The target is a DUF2969 domain-containing protein from Vagococcus elongatus.

Target sequence: MNEKEQAKVNKMSKNKNTNKNTEIEVKEFEINKEGKLIPCYELKVGKKIIGTLEETEPKKISVIMDGETAMVVKTVEEGIEAVIRQWNLFQ

Starting nanobody, numbered sequentially along the chain: QVQLVESGGGLVQPGGSLRLSCVDSRSILSGTSMNWYRQAPGKERELVAALFPGGYLVYADSVKGRFTISRDNAKNTVYLQMRDLKPEDTAVYYCNLGLYDTGGKSPWGQGTQVTVSS

Folding the sequences together gives this model.
Amino acid sequence: MNEKEQAKVNKMSKNKNTNKNTEIEVKEFEINKEGKLIPCYELKVGKKIIGTLEETEPKKISVIMDGETAMVVKTVEEGIEAVIRQWNLFQ
Amino acid sequence: QVQLVESGGGLVQPGGSLRLSCVDSRSILSGTSMNWYRQAPGKERELVAALFPGGYLVYADSVKGRFTISRDNAKNTVYLQMRDLKPEDTAVYYCNLGLYDTGGKSPWGQGTQVTVSS
């Protein structure tokens, strides 16, 4: 049996799975910090929370991963990309 | 020198469908996020849908289940398929590339007008 042919077949199956689109669910909510309502965004893949964004001021969004502020970005889209990039690196 | 051209807008009745196109005549679309925004009169531009590297999709709650973003790499084109259109979807729609790693953003195009009216 040719092991390269077996590996090629397995690789094609995994490529089919890796080409599948994945929806990121974004749940908006607010938290109360010292009387101020802060817009927040929870990011999920399936049932797993992969990151949270907190918009403390216009154009100041804290990106929270693993319970820590990892960076501050200017837009929600930029924050989503940052979370996705880190999620991809650790999968 | 990325130039994005939006097309596919028009006048449609409530419940109708449109497919918007975003063509990048000079760039490879892989490795960047592809975003659709809209701006209604008197409102700020808002994110509608986005396709991130790795096949990750995001939709605004107001369009979830009705709009679908997709990509045709052979044509350097990103689509926004809109179904069950409502008067609230009336806006100018823009596409944009997110170049977050390099610190740049693609310039805004002229957009394409979508009007949902009976």
């Amino acid at each position: 049996m040719n092991e390269k042919e077996q590996a090629k077949v397995n690789k094609m199956s995994k490529n089919k799975n890796t080409n599948k689109n994945t929806e990121i669910e974004v749940k908006e909510f607010e938290i109360n910090k010292e009387g101020k309502l802060i817009p927040c965004y929870e990011l999920k893949v399936g049932k797993k929370i992969i990151g949270t964004l907190e918009e403390t001021e216009p154009k100041k969004i804290s990106v929270i991963m693993d319970g820590e502020t990892a960076m501050v970005v200017k837009t929600v889209e930029e924050g989503i990309e940052a979370v996705i990039r880190q999620w991809n690196l650790f999968q | 020198q990325v130039q994005l051209v939006e097309s596919g807008g028009g006048l449609v009745q409530p419940g109708g469908s449109l497919r918007l196109s975003c063509v990048d005549s000079r760039s490879i679309l892989s490795g960047t996020s592809m975003n659709w925004y809209r701006q209604a009169p008197g409102k700020e531009r808002e994110l509608v849908a986005a396709l991130f590297p790795g096949g990750y999709l995001v939709y605004a709650d107001s369009v979830k289940g009705r709009f679908t973003i997709s990509r045709d790499n052979a044509k350097n084109t990103v689509y926004l398929q809109m179904r069950d259109l409502k008067p609230e979807d009336t806006a100018v729609y823009y596409c944009n590339l997110g170049l977050y790693d390099t610190g740049g953003k693609s310039p805004w195009g002229q957009g394409t007008q979508v009007t949902v009216s009976s």

Every structure here is a prediction, and all statements about binding are inferred from those structures without any measurement.

Do the binder replacements Gly55Ala and Val58Arg disrupt association with the target? Yes, association is predicted to suffer. In the baseline, the best design so far, these CDR2 residues meet a target strand: Gly55 makes a backbone hydrogen bond with target Thr22, while Val58 packs against target Ile24 and nearby helical Ile80. The variant has no reliable pose. A charged arginine plausibly suits that greasy patch poorly, though either replacement could be responsible.

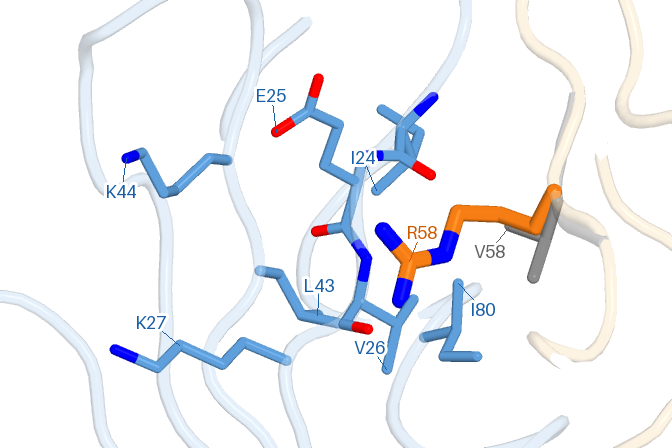
Val58Arg, overlaid on the earlier pose near target Ile24, Val26 and Ile80, with the old side chain gray, the new one orange and target residues blue. In every panel, a dashed line is a polar contact in that particular model; a bond that most other predictions lack is treated as absent in the text.

Would you keep a variant with Tyr56His and Leu57Phe, or drop it? Drop it; predicted binding suffers. Tyr56 lies against target Thr22, Ile24, Ile84, Trp87 and Asn88, hydrogen bonding to the last. Leu57 touches target Asn21 and pairs its backbone with Thr22 and Ile24. The model cannot place the variant with confidence, but smaller, more polar histidine may cover Tyr56's patch less well.

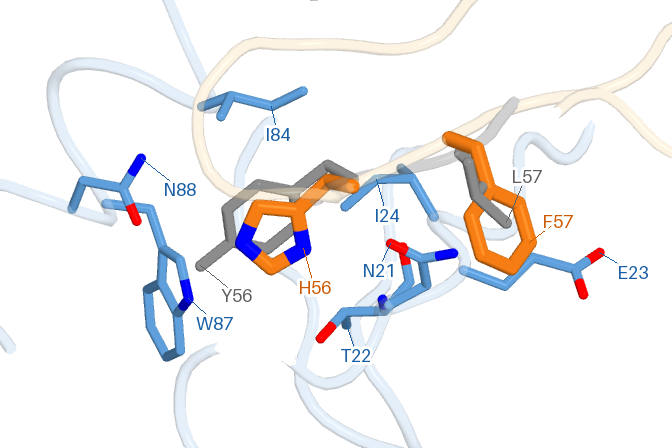
Tyr56His and Leu57Phe, overlaid on the earlier pose near target Asn21, Ile24, Ile84 and Trp87.

In the model, do Phe52Arg and Tyr56Met tighten or loosen the complex? Neither; predicted binding is about the same, although the pose differs. Phe52 in CDR2 packs on the target helix at Ile80, Glu81 and Ile84, whereas Arg52 forms a salt bridge with target Glu23. Met56 rests on target Glu23 and Glu25. One set of contacts seems to substitute for another, and the baseline stays.

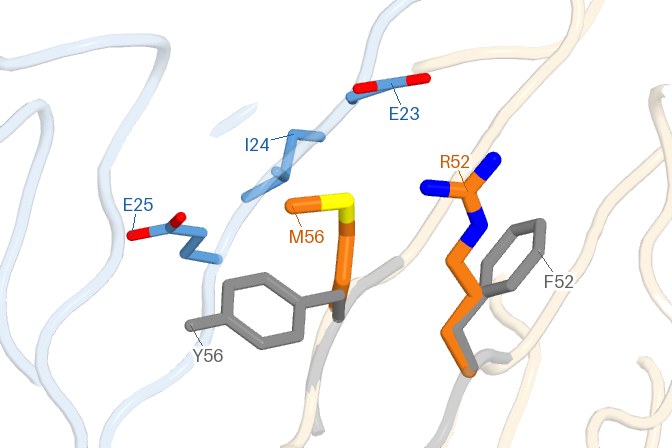
Tyr56Met and Phe52Arg near target Glu23, Ile24 and Glu25, with the old binder overlaid on the new pose.

What is your best estimate: do Gly55Ala and Leu57Met strengthen, weaken or preserve binding? They weaken it, by this prediction. Both original residues hydrogen bond through their backbones to the target strand, and the variant finds no dependable pose. Glycine can adopt backbone angles that alanine resists, which might matter here, but alanine is not tested alone.

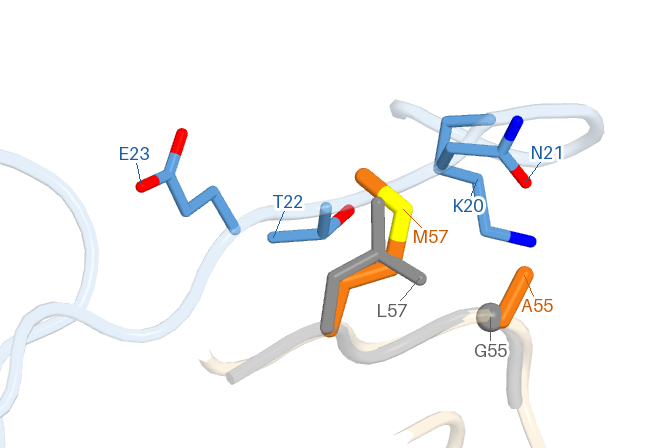
Leu57Met and Gly55Ala beside target Asn21, Thr22 and Glu23.

Do Leu57Phe and Asp101Gly disrupt association? Yes, the model predicts that they do. Leu57 belongs to the strand pairing, while Asp101 in CDR3 only grazes target Arg85. Phenylalanine at 57 again accompanies an uncertain pose, so its bulk is a suspect, but there are no new contacts to test that idea.

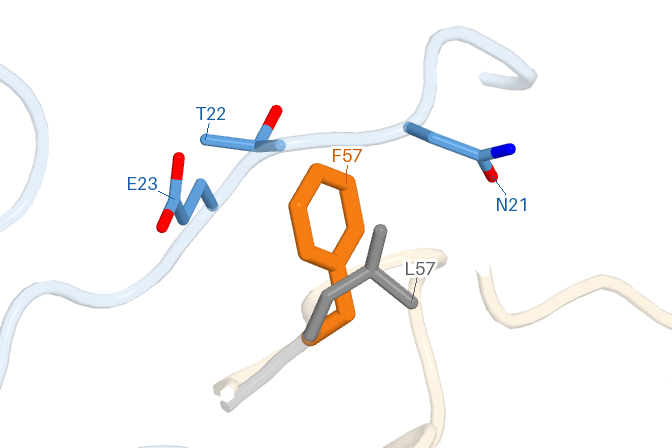
Leu57Phe beside target Asn21, Thr22 and Glu23.

Would you keep or drop Tyr100Pro with Lys105Gln, both in CDR3? Keep them; predicted binding improves greatly, and this becomes the baseline. Tyr100 packs on target Glu78 and Glu81, which proline merely brushes. Lys105 hardly reaches target Thr75, but glutamine packs against it and hydrogen bonds to target Glu77. The pose shifts, bringing binder Asn35 and Phe52 onto Glu77 as Leu47 leaves it. Proline may stiffen the loop while glutamine anchors it, though their shares cannot be separated.

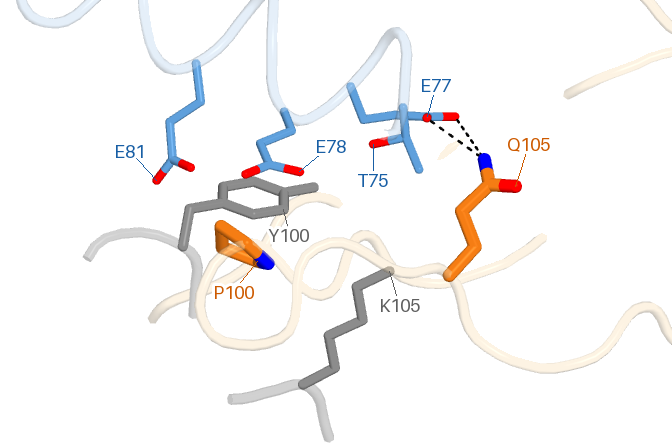
Tyr100Pro and Lys105Gln near target Thr75, Glu77, Glu78 and Glu81.

Do Asn35Gln and Val58Ile tighten or loosen the modelled complex? They loosen it sharply. Asn35 in CDR1 packs on target Glu77, while the longer glutamine only skims Glu81. Ile58 keeps valine's contacts with target Ile24, Val26 and Ile80. The pose moves, costing binder Phe52 its contact with Glu77 and Tyr56 its hydrogen bond to target Asn88. Even one extra carbon at each site may upset the fit.

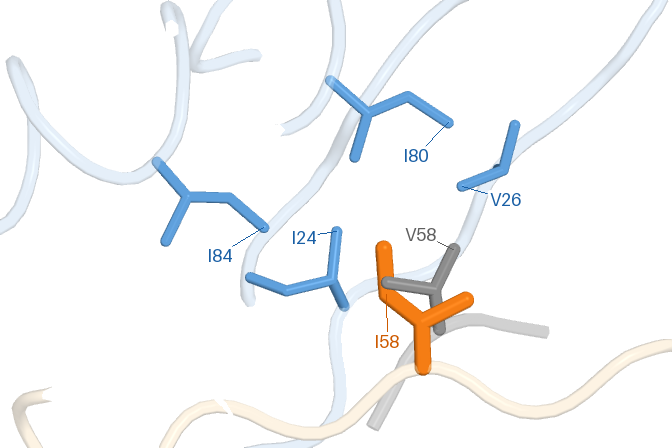
Val58Ile among target Ile24, Val26, Ile80 and Ile84.

Would you expect Tyr56Phe and Gly98Thr to strengthen, weaken or preserve binding? They strengthen it, by this estimate, and both join the baseline. Phe56 gives up the hydrogen bond to target Asn88 but packs on Trp87 and Asn88 as well as Thr22, Ile24 and Ile84, suggesting that the ring matters more than the hydroxyl. In CDR3, Thr98 lightly touches target Glu77, where glycine has no stable contact. The gain comes despite binder Asn35 and Tyr37 losing their packing on Glu77.

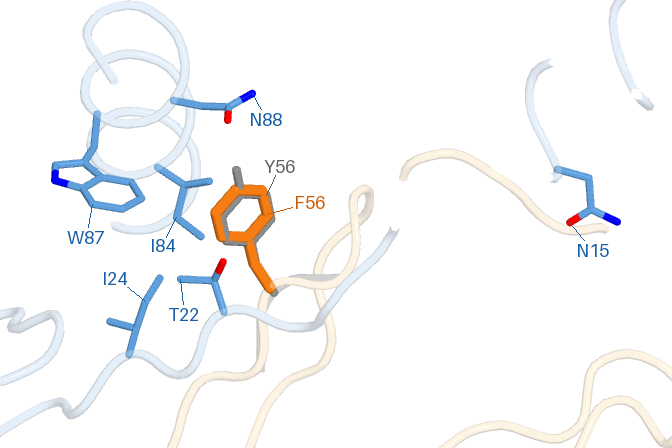
Tyr56Phe among target Thr22, Ile24, Ile84, Trp87 and Asn88.

Do Ser33Leu and Tyr59Glu disrupt association? Yes, severely, in the prediction. Ser33 in CDR1 has no lasting contact, but Tyr59 in CDR2 packs on target Glu23 and pairs its backbone with Ile24 and Val26. No trustworthy pose emerges. Placing glutamate beside an acidic strand could cause repulsion, although leucine may contribute too.

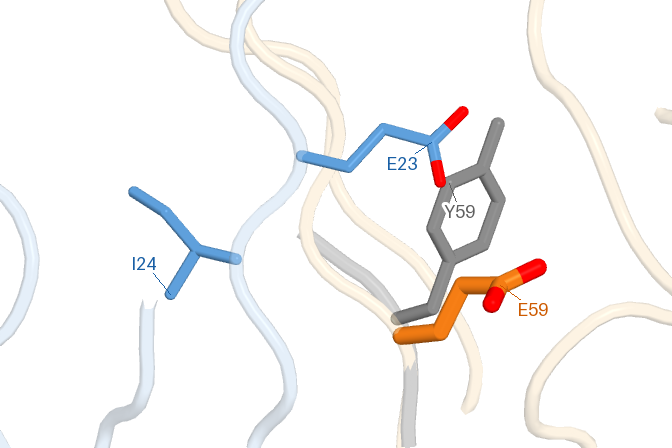
Tyr59Glu, overlaid on the earlier pose beside target Glu23 and Ile24.

Is a variant with Leu57His and Tyr59Phe one to keep or drop? Drop it; computed binding declines. Both positions retain their backbone bonds, and Phe59 still packs on target Glu23. His57 touches target Asn21 but loses leucine's contact with Glu23, while binder Thr32 gains one with target Glu81. These small differences do not clearly explain the loss.

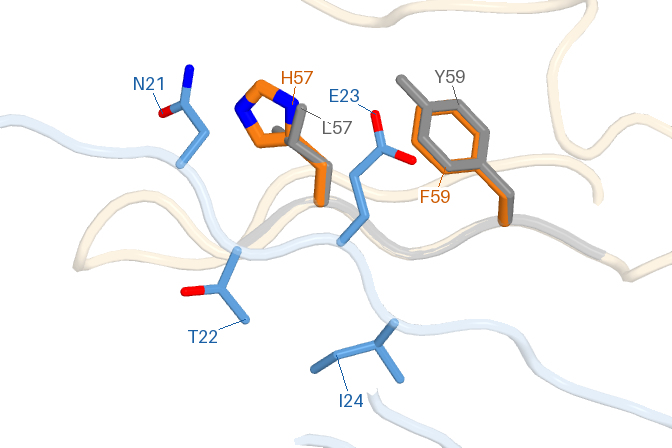
Leu57His and Tyr59Phe along target Asn21, Thr22, Glu23 and Ile24.

In the model, do Gly55Gln and Phe56Thr tighten or loosen the complex? They loosen it considerably. Gln55 loses the backbone bond to target Thr22 and only brushes that residue and Asn21. Thr56 still meets target Thr22, Ile24 and Ile84, but falls short of Trp87 and Asn88. Weaker strand pairing and thinner helix coverage could both contribute.

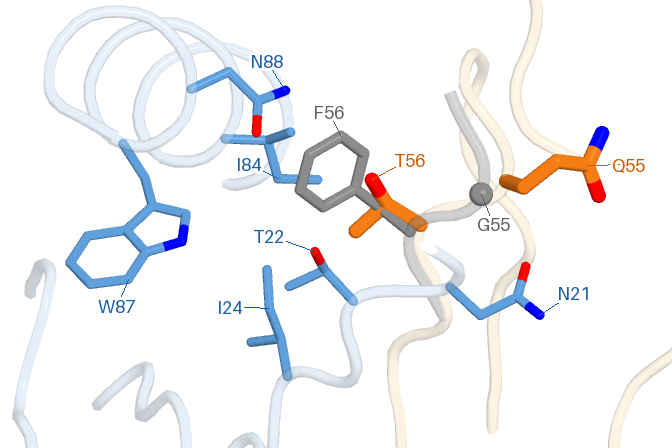
Phe56Thr and Gly55Gln near target Asn21, Thr22, Ile84 and Trp87.

How would you estimate Ser33Ile, Phe52Tyr and Gly104Ile: stronger, weaker or preserved binding? Weaker, by this prediction. Ile33 makes glancing contact with target Glu77 and Glu81, and CDR3 position 104 has no steady partner before or after. Tyr52 keeps phenylalanine's helix packing and adds a hydrogen bond to the backbone of Glu77, but binder Val58 loses target Ile80. Accommodating the hydroxyl may disturb the neighbouring hydrophobic fit.

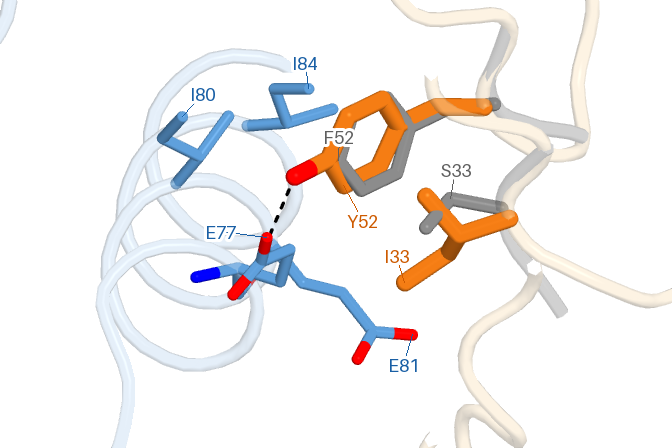
Phe52Tyr and Ser33Ile near target Glu77, Ile80, Glu81 and Ile84, with the old binder overlaid on the new pose.

Do Ser33Ile, Met34Pro and Asp101Gly disrupt association? No, predicted association improves, and all three enter the baseline. None of the old residues has a steady target contact. Now Ile33 packs on target Glu77 and the Gly101 backbone hydrogen bonds to target Glu78, while Pro34 stays out of contact. Binder Asn35 regains Glu77, and Thr98 reaches target Thr75. Removing an acid near these glutamates may help, yet Ser33Ile and Asp101Gly each appear in an earlier losing round, so context seems to matter.

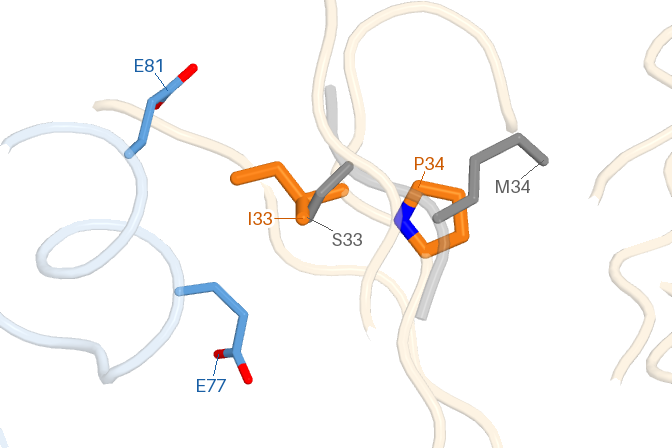
Ser33Ile and Met34Pro, shown with target Glu77 and Glu81.

Would you keep Gly55Glu with Gly103Ala, or drop them? Drop them; modelled binding suffers. Glu55 preserves the backbone bond to target Thr22 and adds packing on Asn21. In CDR3, however, Ala103 loses glycine's backbone bonds to target Lys59 and Glu78, and binder Thr98 slips off target Thr75. The loop may need glycine's flexibility to make these contacts.

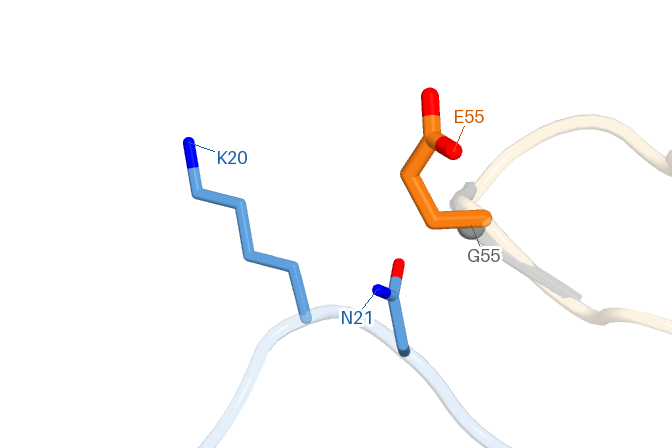
Gly55Glu beside target Lys20 and Asn21.

Do Asn35Trp and Thr98Phe tighten or loosen the computed complex? Neither; it holds about as well, and the baseline stays. Trp35 keeps the contact with target Glu77 and extends to Ile80. Phe98 packs on target Glu78, giving up threonine's packing on Thr75 and Glu77 and its hydrogen bond to the latter. Binder Ile33 and Phe52 also leave Glu77. New aromatic packing appears to offset the losses.

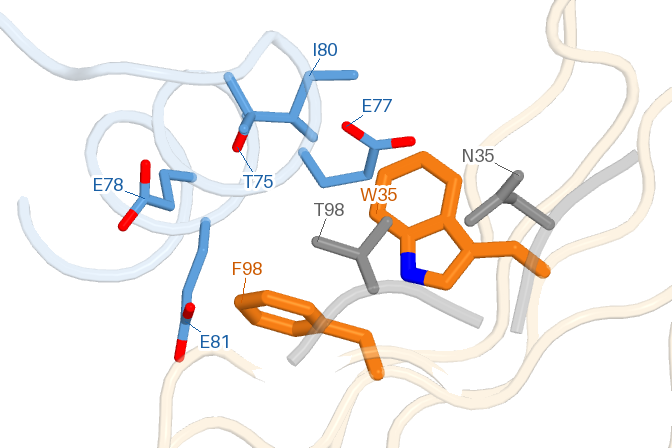
Thr98Phe and Asn35Trp near target Thr75, Glu77, Glu78 and Ile80.

What is your estimate for Gly55His and Phe56Leu: is binding strengthened, weakened or preserved? Greatly weakened, according to the model. His55 retains the backbone bond to target Thr22 and adds contact with Asn21. Leu56 holds target Thr22 and Ile84 but loses Ile24, Trp87 and Asn88. Hydrophobicity alone seems insufficient in this pose without the ring's breadth, though histidine may share the blame.

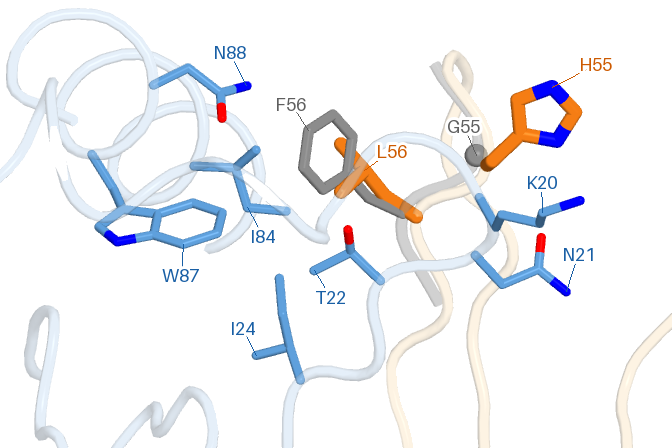
Phe56Leu and Gly55His near target Asn21, Thr22, Ile24, Ile84 and Trp87.

Do Phe56His, Thr98Asn and Pro100Gly disrupt association? Yes, the predicted disruption is large. His56 hydrogen bonds to target Asn88 but no longer packs on it or Trp87. Asn98 hydrogen bonds to both target Thr75 and Glu77, while Gly100 grazes only Glu78, where proline also brushes Glu81. Binder Ile33 and Asn35 lose Glu77. The added polar bonds apparently cannot repay lost packing and, perhaps, a floppier CDR3.

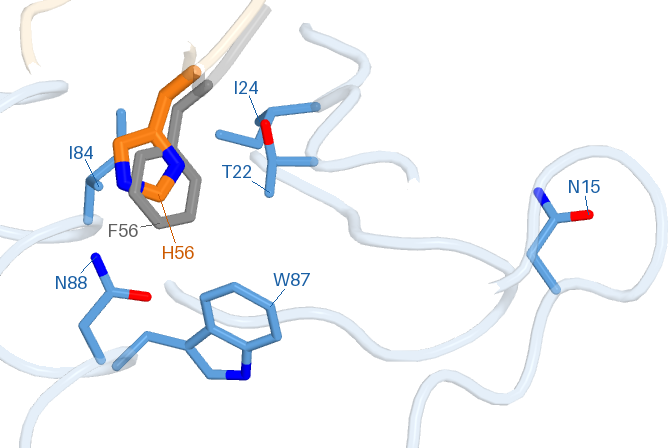
Phe56His among target Thr22, Ile24, Ile84, Trp87 and Asn88.

Would you keep or drop Ile33Tyr, Phe52Tyr and Leu57Tyr together? Drop them; predicted binding falls. Tyr33 trades packing on target Glu77 for a hydrogen bond to Glu81, and Tyr57 keeps leucine's contacts. Tyr52 bonds to the backbone of Glu77 instead of packing on that residue. Binder Val58 again loses target Ile80, as in the other round with Tyr52, which supports the suspicion that this hydroxyl disturbs the fit.

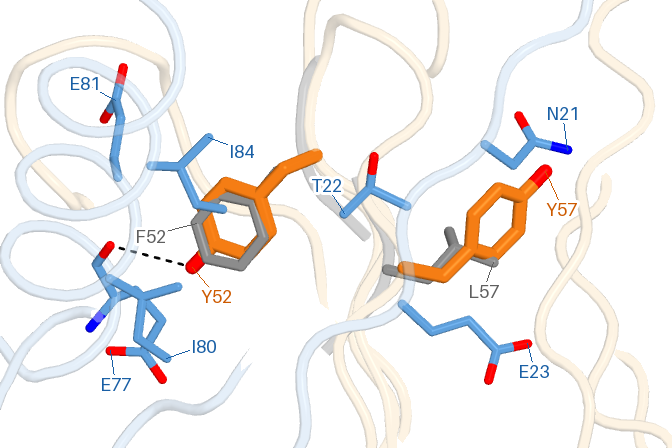
Phe52Tyr and Leu57Tyr near target Asn21, Thr22, Glu77, Ile80 and Ile84.

The best design overall carries Ser33Ile, Met34Pro, Tyr56Phe, Gly98Thr, Tyr100Pro, Asp101Gly and Lys105Gln. Its interface is modelled with confidence, and it is predicted to bind far better than the start.

Final sequence: QVQLVESGGGLVQPGGSLRLSCVDSRSILSGTIPNWYRQAPGKERELVAALFPGGFLVYADSVKGRFTISRDNAKNTVYLQMRDLKPEDTAVYYCNLTLPGTGGQSPWGQGTQVTVSS

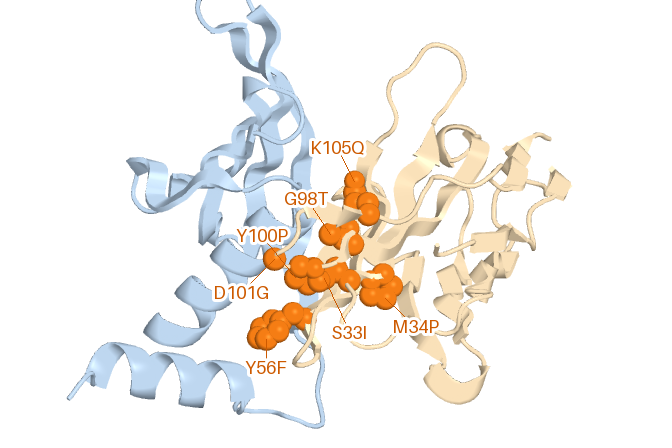
The whole final complex, with the target pale blue, the binder pale orange and side chains that differ from the start as orange spheres.

What does this target want from a binder? The predictions favor backbone pairing with its strand at Thr22, Ile24 and Val26, supplied by binder Gly55, Leu57, Tyr59 and framework Asp61. Beside that strand they favor hydrophobic cover: binder Phe52 on target Ile80 and Ile84, a broad Phe56 ring spanning target Ile24 to Trp87, and compact Val58 against target Ile24, Val26 and Ile80.

Around target Glu77, they favor packing from binder Ile33 and Asn35, with neutral hydrogen bond donors at Tyr37, Thr98 and Gln105. In CDR3, Pro100 accompanies glycines at 101 and 103, whose backbones reach target Glu78.

The predictions discourage replacing Gly55 or Leu57, shrinking the ring at 56 in this pose, adding a hydroxyl at 52, or putting charge at 58 or an acid at 59. Every round changes several residues together, so these preferences remain inferences, but added hydrogen bonds repeatedly fail to make up for lost packing in the model.